The target is an SRPBCC family protein: MASRNIAFNLVVKAPRPAVFAWLGDHEKFGSLLPGRTKRIIDGTGPGGVNGAGSVRRVSFGVSYTDEKVTALIPDEYVEYTVIEGSPVKNHLGCIRLTDTADGGTEIDYRITFDPRISFLGAPTEMLVRHILGGGLAKLKQRVERAA

The starting binder is an antibody Fv: VH: EVQLVQSGAEVKKPGASVKVSCKASGYTLTDYGTYWVRQAPGQGLEWIGEIDLLEDYINFNEKFKSRATLTVDTSTSTAYLELSSLRSEDTAVYYCARKSLPTYWGQGTLVTVSS VL: DIQMTQSPSSLSASVGDRVTITCKASQNIFFLLAWFQQKPGKAPKGLIYSASSLQSGVPSRFSGSGSGTDFTLTISSLQPEDFATYYCQQTLISPLTFGQGTKVEIK

Structure prediction before any mutation:
């Protein structure tokens, strides 16, 4: 049984605040994903209601995953972990935004986890790649059009 | 113990409405969505729709969207399905289910629509 | 909507037989598939969720496999209490559609 690693690297032709307006907002980014996203606990630390300590429920079909934001630096970084509802353990999600030379944003989004059951590792990884890959493509499209 | 207990059998005329209740116990009804399924005599299972108060969300199979209403009464821990403009092809056993893994089912409510 | 197609529609088997039921989804549902057992006059009972996870209290002779679009329920040694109708359900996205059912009858 091996840890799973997922990486997304993409460039968005928009400044970091425009990109972070989506990636730092649970329900705004969630609107680009299949299913539903609801902030169920407000953050009380840095980043306000979407910041550190906030929890979002991401749900589709009969399944849900509760994700807790463990760190947020405005316009720069979000770190979160699954706390309930998924066939994973030791989950960590990290999103980092950096400037590009031409005024755009590079997104470095990395996810690691251990599957709870070894044969669910690959299917779970495929699902996460499908959902988040689609969401990031929509984010790029939306943000670049508005710029 | 998780239980969903449904109201008793109903006999209706075409054009009438029916309201089936689903009383939840062993959990807080607002913590889980509820969905509804029906099964006509000798037929398979057909998903009708769902209601989820935590996510403030209601969704229907398009087939039922114009005739079905889903509600929850949190004070009595009861979910409801109302189906209007009944036809004979609406004769079925109607089930509620907790939207969860594992799924918990009500015992079913037979609704018979006959002239 | 995602269509779920089961095969066979019915089968006859003897106690002790290995029984295999298949379910095909019209699009990729990854591992998000459940199996249910239903006896006449009773509500469906959950057997398998997430393609292969056995529900608590379900005998180990039941197993599920598959991912993507092709899924299988297996009963390794059929028992008298296993004569029932079996349904698959995709749990990826609403409407949470079911297969048409597979009736397992005594030979």
């Amino acid at each position: 049984m091996a840890s799973r690693n997922i990486a997304f690297n993409l460039v968005v032709k928009a400044p970091r605040p425009a990109v972070f307006a989506w990636l730092g907002d649970h329900e705004k980014f969630g609107s680009l994903l299949p299913g539903r996203t609801k902030r169920i606990i407000d953050g009380t630390g840095p980043g306000g209601v979407n910041g550190a300590g906030s929890v979002r429920r991401v749900s589709f079909g009969v399944s849900y995953t509760d994700e807790k934001v463990t760190a947020l630096i405005p316009d720069e970084y979000v770190e979160y972990t699954v706390i309930e509802g998924s066939p994973v353990k030791n989950h960590l999600g990290c999103i980092r935004l950096t400037d590009t030379a031409d005024g755009g944003t590079e997104i470095d989004y990395r996810i690691t986890f251990d599957p709870r059951i070894s044969f669910l590792g690959a299917p779970t990884e495929m699902l996460v790649r499908h959902i988040l890959g689609g969401g990031l493509a929509k984010l790029k499209q939306r943000v670049e059009r508005a710029a | 113990e998780v239980q969903l207990v449904q109201s008793g059998a109903e006999v209706k005329k075409p054009g009438a409405s029916v309201k089936v209740s689903c009383k939840a116990s062993g959990y807080t009804l607002t913590d889980y969505g509820t969905y509804w399924v029906r099964q006509a005599p000798g037929q398979g299972l057909e998903w009708i729709g769902e209601i989820d108060l935590l996510e403030d969300y209601i969704n229907f199979n398009e087939k039922f969207k114009s005739r079905a209403t889903l509600t929850v009464d949190t004070s009595t821990s009861t979910a409801y399905l109302e189906l209007s403009s009944l036809r004979s092809e609406d004769t079925a056993v109607y089930y509620c289910a907790r939207k969860s893994l594992p799924t918990y089912w009500g015992q079913g409510t037979l609704v018979t629509v006959s002239s | 909507d995602i269509q779920m197609t089961q095969s066979p529609s019915s089968l006859s088997a003897s106690v002790g037989d290995r029984v295999t039921i298949t379910c095909k989804a019209s699009q990729n549902i990854f591992f998000l598939l459940a199996w249910f057992q239903q006896k006449p006059g009773k509500a469906p009972k959950g057997l398998i969720y997430s393609a292969s996870s056995l529900q608590s209290g379900v005998p180990s002779r039941f197993s599920g496999s598959g991912s993507g679009t092709d899924f299988t329920l297996t009963i390794s040694s059929l028992q008298p209490e296993d004569f029932a109708t079996y349904y698959c359900q995709q749990t990826l996205i609403s409407p949470l559609t079911f297969g048409q059912g597979t009736k397992v009858e005594i030979k």

The site has a greasy side, with helix residues Phe119, Leu120, Pro123 and Leu127, and a more polar side, with strand residues Arg36, Lys38, Arg57, Ser59 and Tyr64. The light chain covers the helical side and reaches target Phe60 and the loop at Gly61 and Val62. The heavy chain meets Val62 and the polar strands. Residues are numbered sequentially along each chain, not by an antibody scheme.

All structures and binding changes here are computed, and none is confirmed by measurement.

## Round 1: Heavy-chain L29I, light-chain S52A

Heavy-chain Leu29 in CDR-H1 has no lasting target contact, while light-chain Ser52 in CDR-L2 rests against target Phe119. Should we worry that L29I/S52A might wreck binding?

No, it is predicted to enhance it, and both swaps are kept. Ile29 stays off the target and Ala52 still meets Phe119. A methyl group may suit that ring better than a hydroxyl does, but the credit cannot be divided between the swaps.

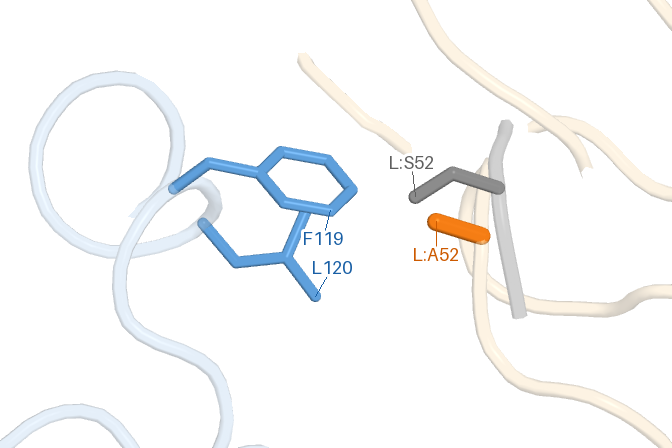
Light-chain S52A, with the old side chain gray, the new one orange, and target Phe119 and Leu120 blue. Each close-up shows one of several predicted models, with close polar atoms joined by dashes; only those that persist from model to model count as bonds in the text.

## Round 2: Heavy-chain S100R

Heavy-chain Ser100 in CDR-H3 just grazes target Val62. How would you describe the impact of S100R?

Strongly negative, by prediction, so serine stays. The variant cannot be placed reliably on the target. Arginine may be too long for this spot, and it would bring positive charge toward an already basic surface.

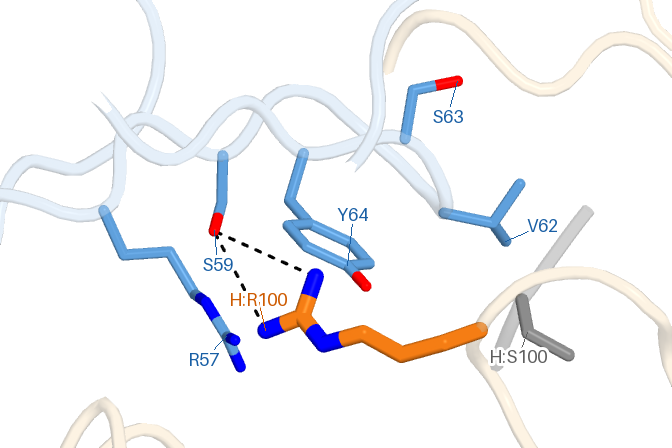
Heavy-chain S100R with target Arg57, Val62 and Tyr64.

## Round 3: Heavy-chain L54G, light-chain S50G

Heavy-chain Leu54 in CDR-H2 lies against target Ile40 and Arg57 and makes a backbone hydrogen bond to Lys38. Light-chain Ser50 in CDR-L2 brushes target Leu120. Will L54G/S50G let the binder engage more strongly?

No, far less strongly in the model, which finds no convincing arrangement, and the pair is dropped. Glycine removes the leucine's packing and may loosen both loops, though either swap could be responsible.

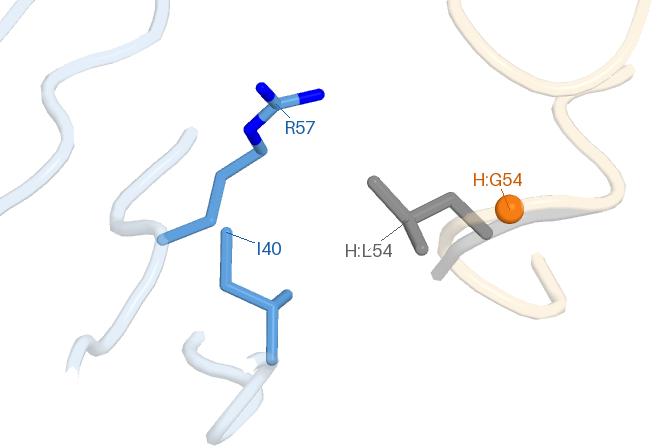
Heavy-chain L54G, laid onto the earlier design's pose, with target Ile40 and Arg57.

## Round 4: Light-chain I93V

Light-chain Ile93 in CDR-L3 hardly reaches target Gly61. Is I93V worth pursuing?

Not for binding, which is predicted to be about the same, so Ile93 remains. Valine makes no steady contact, and light-chain Leu92 slips off target Phe60. Position 93 seems peripheral enough to tolerate a small trim.

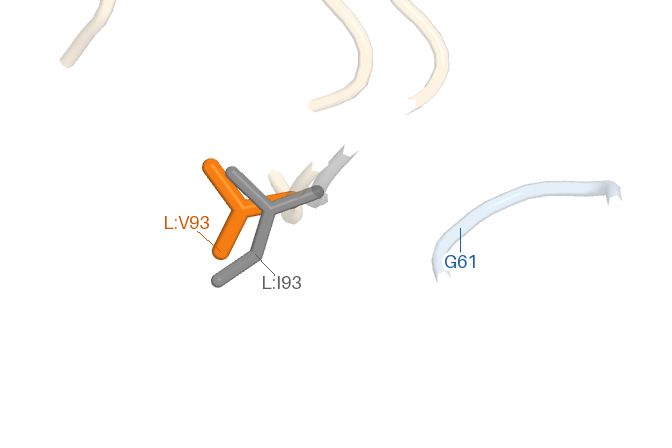
Light-chain I93V with target Gly61.

## Round 5: Light-chain F30V

Light-chain Phe30 in CDR-L1 sits on target helix residues Met126, Leu127 and His130. Is the binder improved by F30V?

It appears not: predicted binding falls sharply, and the swap is discarded. No trustworthy pose emerges. A short, branched side chain probably cannot span the surface that the ring covers, even though both are hydrophobic.

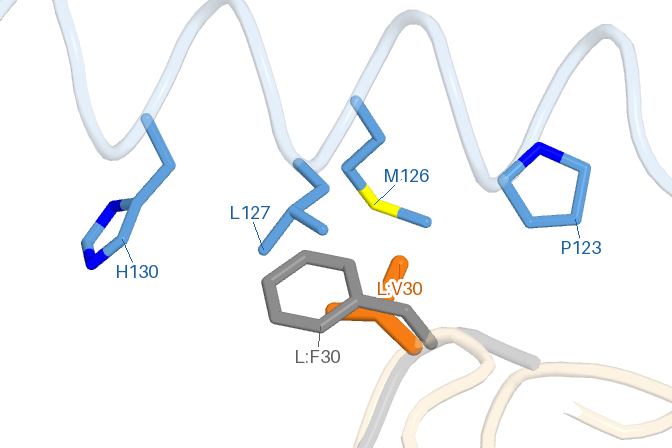
Light-chain F30V with target Met126, Leu127 and His130.

## Round 6: Heavy-chain E55H, light-chain L92M

Heavy-chain Glu55 in CDR-H2 forms a salt bridge with target Arg36 and a hydrogen bond to Ser59. Light-chain Leu92 in CDR-L3 leans on target Phe60 and bonds backbone to backbone with Gly61. Should we fear for binding with E55H/L92M?

Yes, it is predicted to worsen greatly, and neither swap is kept. The complex is too uncertain to read. Histidine would give up the salt bridge, perhaps without useful packing in return, and flexible methionine may fit less snugly. We cannot separate these effects.

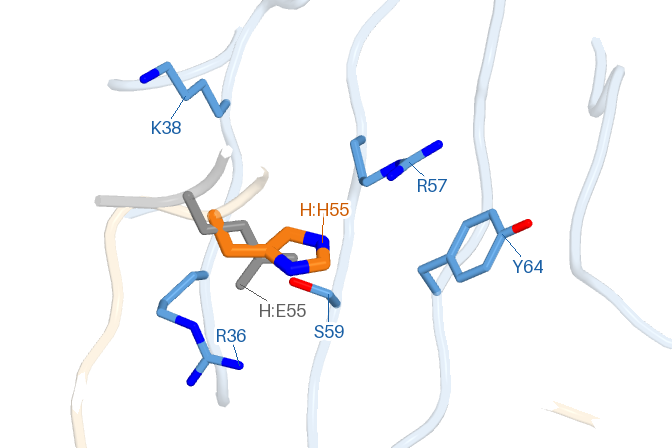
Heavy-chain E55H, overlaid on the earlier design's pose, with target Arg36, Lys38 and Ser59.

## Round 7: Light-chain S50L/A52V

Light-chain Ser50 skims target Leu120, and light-chain Ala52 touches target Phe119. What impact would you expect from S50L/A52V?

Negative, the prediction says, so the best design so far stands. Yet Leu50 now presses on Leu120, and Val52 meets both Phe119 and Leu120. These contacts don't explain the loss, although the added bulk may crowd the loop against the helix.

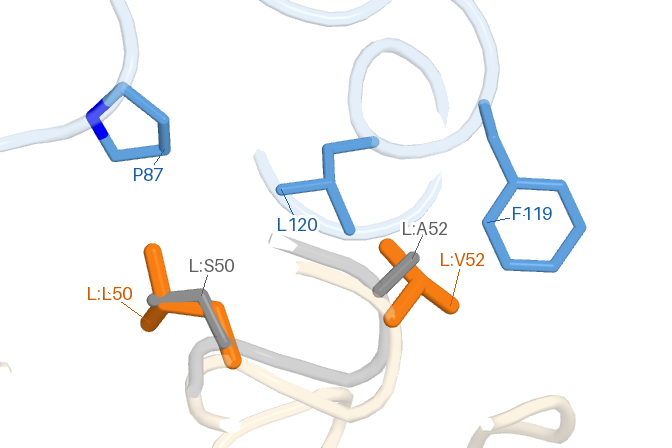
Light-chain S50L/A52V with target Pro87, Phe119 and Leu120.

## Round 8: Light-chain S53T

Light-chain Ser53 in CDR-L2 makes only glancing contact with target Ile117. Will S53T give a firmer hold?

Yes, a firmer one is predicted, and the swap is carried forward. Thr53 settles against Ile117, and elsewhere heavy-chain Glu55 gains packing against target Arg36. Threonine's extra methyl probably supplies a hydrophobic contact while preserving the hydroxyl.

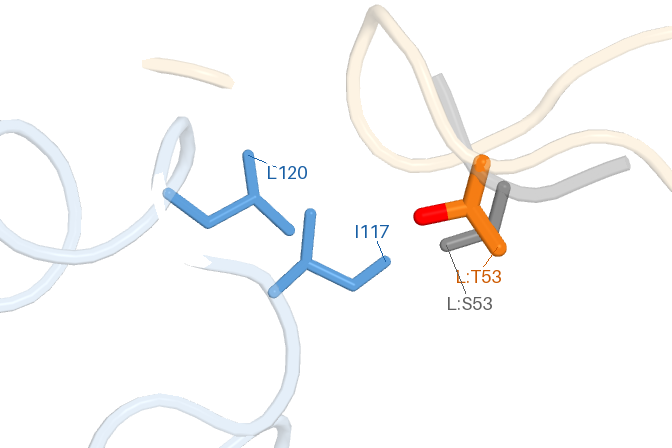
Light-chain S53T with target Ile117 and Leu120.

## Round 9: Light-chain F30T/A52Y

Light-chain Phe30 covers target Met126, Leu127 and His130, while light-chain Ala52 adjoins target Phe119. Is F30T/A52Y worth taking further?

No, it is computed to bind far worse, with no dependable pose, and it is set aside. Threonine resembles valine in shape, so losing the Phe30 ring may be explanation enough. Tyrosine could also be too large at position 52.

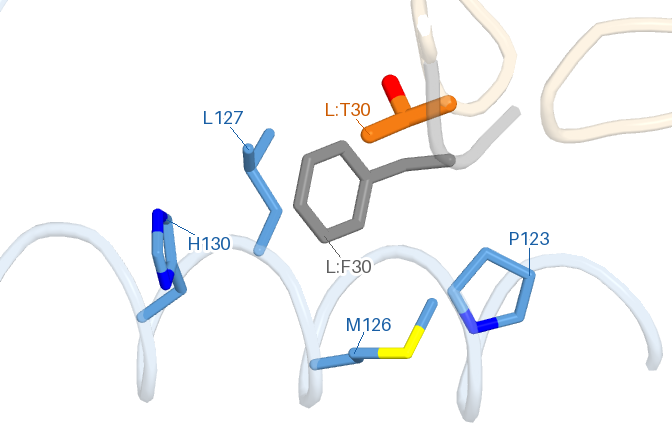
Light-chain F30T with target Met126, Leu127 and His130.

## Round 10: Heavy-chain Y32E/E55W

Heavy-chain Tyr32 in CDR-H1 rests on target Tyr64. Heavy-chain Glu55 lies along target Arg36, pairs with its charge and hydrogen bonds to Ser59. Does Y32E/E55W improve the binder?

Apparently not: modelled binding is much worse, and both swaps are rejected. With the geometry unresolved, we can only suggest that Glu32 forfeits aromatic packing, or that tryptophan is too bulky for position 55.

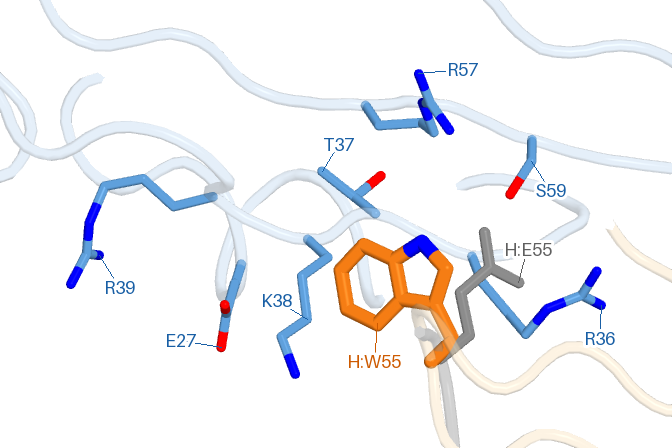
Heavy-chain E55W, placed on the earlier design's pose, with target Arg36, Lys38, Arg57 and Ser59.

## Round 11: Heavy-chain E55L

Heavy-chain Glu55 still has its salt bridge to target Arg36 and its hydrogen bond to Ser59. Should we worry that E55L might ruin binding?

No, binding is expected to improve, and Leu55 joins the best design so far. It nestles among target Arg36, Lys38, Ser59 and Tyr64. Heavy-chain Lys99 also gains contact with Tyr64 and no longer sits near the like charge of Arg36. Arginine and lysine have long hydrocarbon stems, so packing against them, along with the eased repulsion, may outweigh the lost polar bonds.

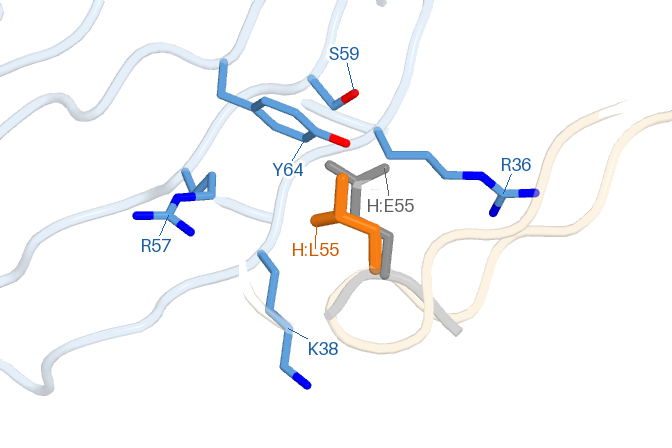
Heavy-chain E55L with target Arg36, Lys38, Ser59 and Tyr64.

## Round 12: Light-chain L92F/S94T

In CDR-L3, light-chain Leu92 contacts target Phe60, while light-chain Ser94 has no regular partner on the target. How would you judge the effect of L92F/S94T?

Positive, according to the model, and both swaps stay. Phe92 reaches target Phe60 and Leu127 and makes a backbone hydrogen bond with Gly61. Light-chain Leu96 gains contact with Gly61, while heavy-chain Leu55 loses target Ser59. Since Thr94 remains off the target, a ring bridging strand and helix is a plausible cause, though it is never tested alone.

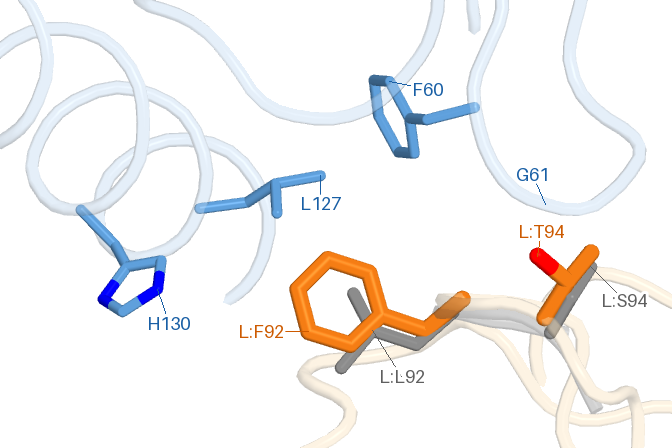
Light-chain L92F/S94T with target Phe60, Gly61, Leu127 and His130.

## Round 13: Heavy-chain Y57K, light-chain T91R

Heavy-chain Tyr57 in CDR-H2 lies against target Arg36. Light-chain Thr91 in CDR-L3 holds target Val62 through packing and a backbone hydrogen bond. Will Y57K/T91R strengthen the engagement?

No, it is predicted to weaken it severely, and the pair is dropped. Lys57 only grazes target Arg36 and Ser59. Arg91 still touches Val62, but without the hydrogen bond. Light-chain Phe92 loses its bond to target Gly61 and light-chain Leu96 leaves Val62, although light-chain Leu32 gains target Phe60. Charge repulsion at Arg36 and a disturbed CDR-L3 could both contribute.

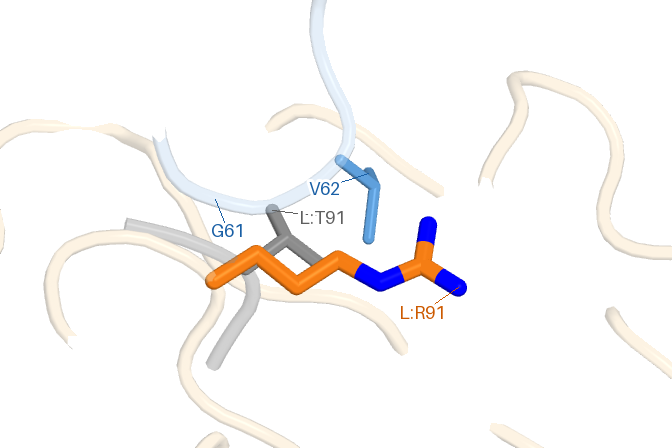
Light-chain T91R with target Gly61 and Val62.

## Round 14: Light-chain S50Y

Light-chain Ser50 remains just within reach of target Leu120. Does S50Y deserve pursuit?

Not for binding: the prediction is essentially unchanged, and serine stays. Tyr50 finds target Pro87 instead. There seems to be room for a ring here, but little to gain from it.

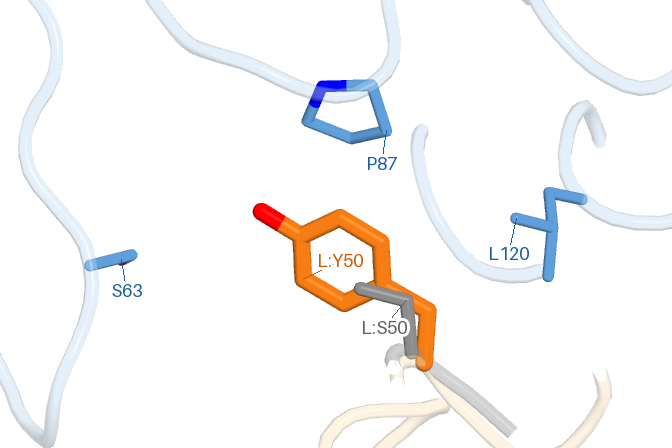
Light-chain S50Y with target Ser63, Pro87 and Leu120.

## Round 15: Heavy-chain T28N, light-chain F30Y

Heavy-chain Thr28 in CDR-H1 makes no persistent target contact, and light-chain Phe30 spans target Met126, Leu127 and His130. Is the binder better for T28N/F30Y?

It appears not: computed binding is about level, and the pair is not adopted. Asn28 stays clear, Tyr30 keeps the same partners, and light-chain Leu32 loses touch with Leu127. Set beside valine and threonine, tyrosine suggests that the ring is what matters at position 30.

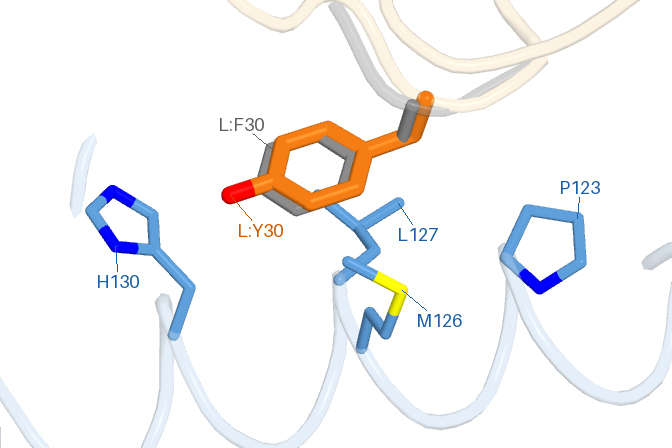
Light-chain F30Y with target Met126, Leu127 and His130.

## Round 16: Heavy-chain L55S, light-chain S50K

Heavy-chain Leu55 leans on target Arg36, and light-chain Ser50 lightly touches target Leu120. Is L55S/S50K cause for worry?

Yes, binding is predicted to be far worse, and neither swap is kept. Ser55 hydrogen bonds to target Ser59 but gives up the Arg36 packing, while Lys50 merely skims target Ser86, Pro87 and Leu120. The lost packing, a charge beside a greasy patch, or both may be to blame.

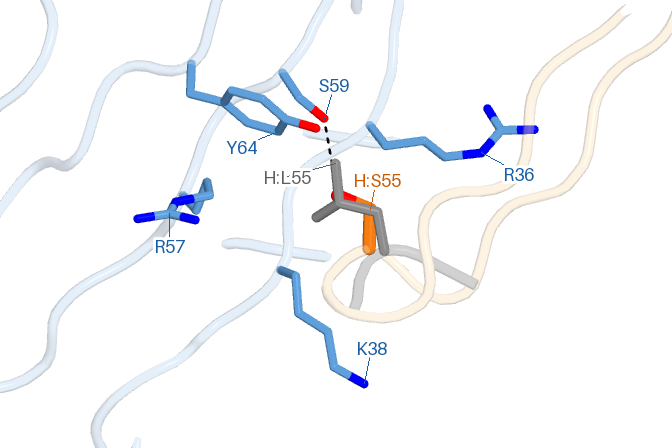
Heavy-chain L55S with target Arg36, Lys38, Ser59 and Tyr64.

## What does this target want?

The overall best is the design from round 12: VH: EVQLVQSGAEVKKPGASVKVSCKASGYTITDYGTYWVRQAPGQGLEWIGEIDLLLDYINFNEKFKSRATLTVDTSTSTAYLELSSLRSEDTAVYYCARKSLPTYWGQGTLVTVSS VL: DIQMTQSPSSLSASVGDRVTITCKASQNIFFLLAWFQQKPGKAPKGLIYSAATLQSGVPSRFSGSGSGTDFTLTISSLQPEDFATYYCQQTFITPLTFGQGTKVEIK

It carries heavy-chain L29I/E55L and light-chain S52A/S53T/L92F/S94T. It is predicted to bind far better than the start, with a confidently modelled interface.

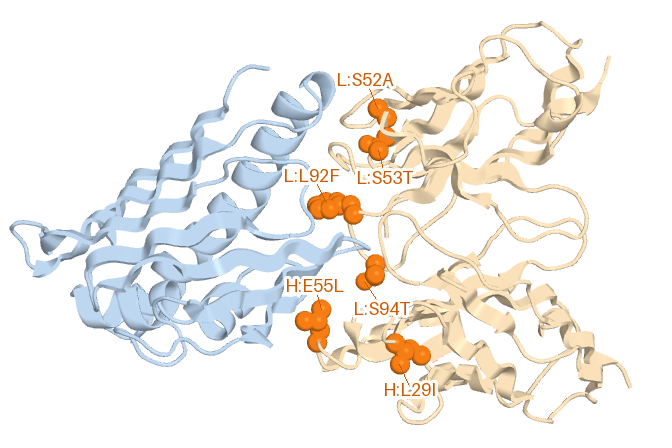
The whole final complex, with the target pale blue, the binder pale orange and side chains that differ from the start as orange spheres.

On the helical side, the predictions favor light-chain aromatics: phenylalanine or tyrosine at 30, and probably phenylalanine at 92 between target Phe60 and Leu127. Light-chain Phe31 also makes broad contact, though it is never varied. Near target Phe119 and Ile117, they favor modest side chains, with light-chain Ala52 and Thr53.

Around target Gly61 and Val62, the favored design keeps backbone hydrogen bonds from light-chain 91 and 92, with packing from light-chain Leu96 and heavy-chain Lys99 and Leu101. On the basic strands, the predictions prefer leucine to a salt-bridging glutamate at heavy-chain 55, alongside heavy-chain Tyr32, Leu54 and Tyr57.

They argue against removing the ring at light-chain 30 or putting arginine at heavy-chain 100. Less certainly, since those swaps come in pairs, they disfavor other new positive charges, glycine at heavy-chain 54, histidine, tryptophan or serine at heavy-chain 55, and extra bulk at light-chain 52.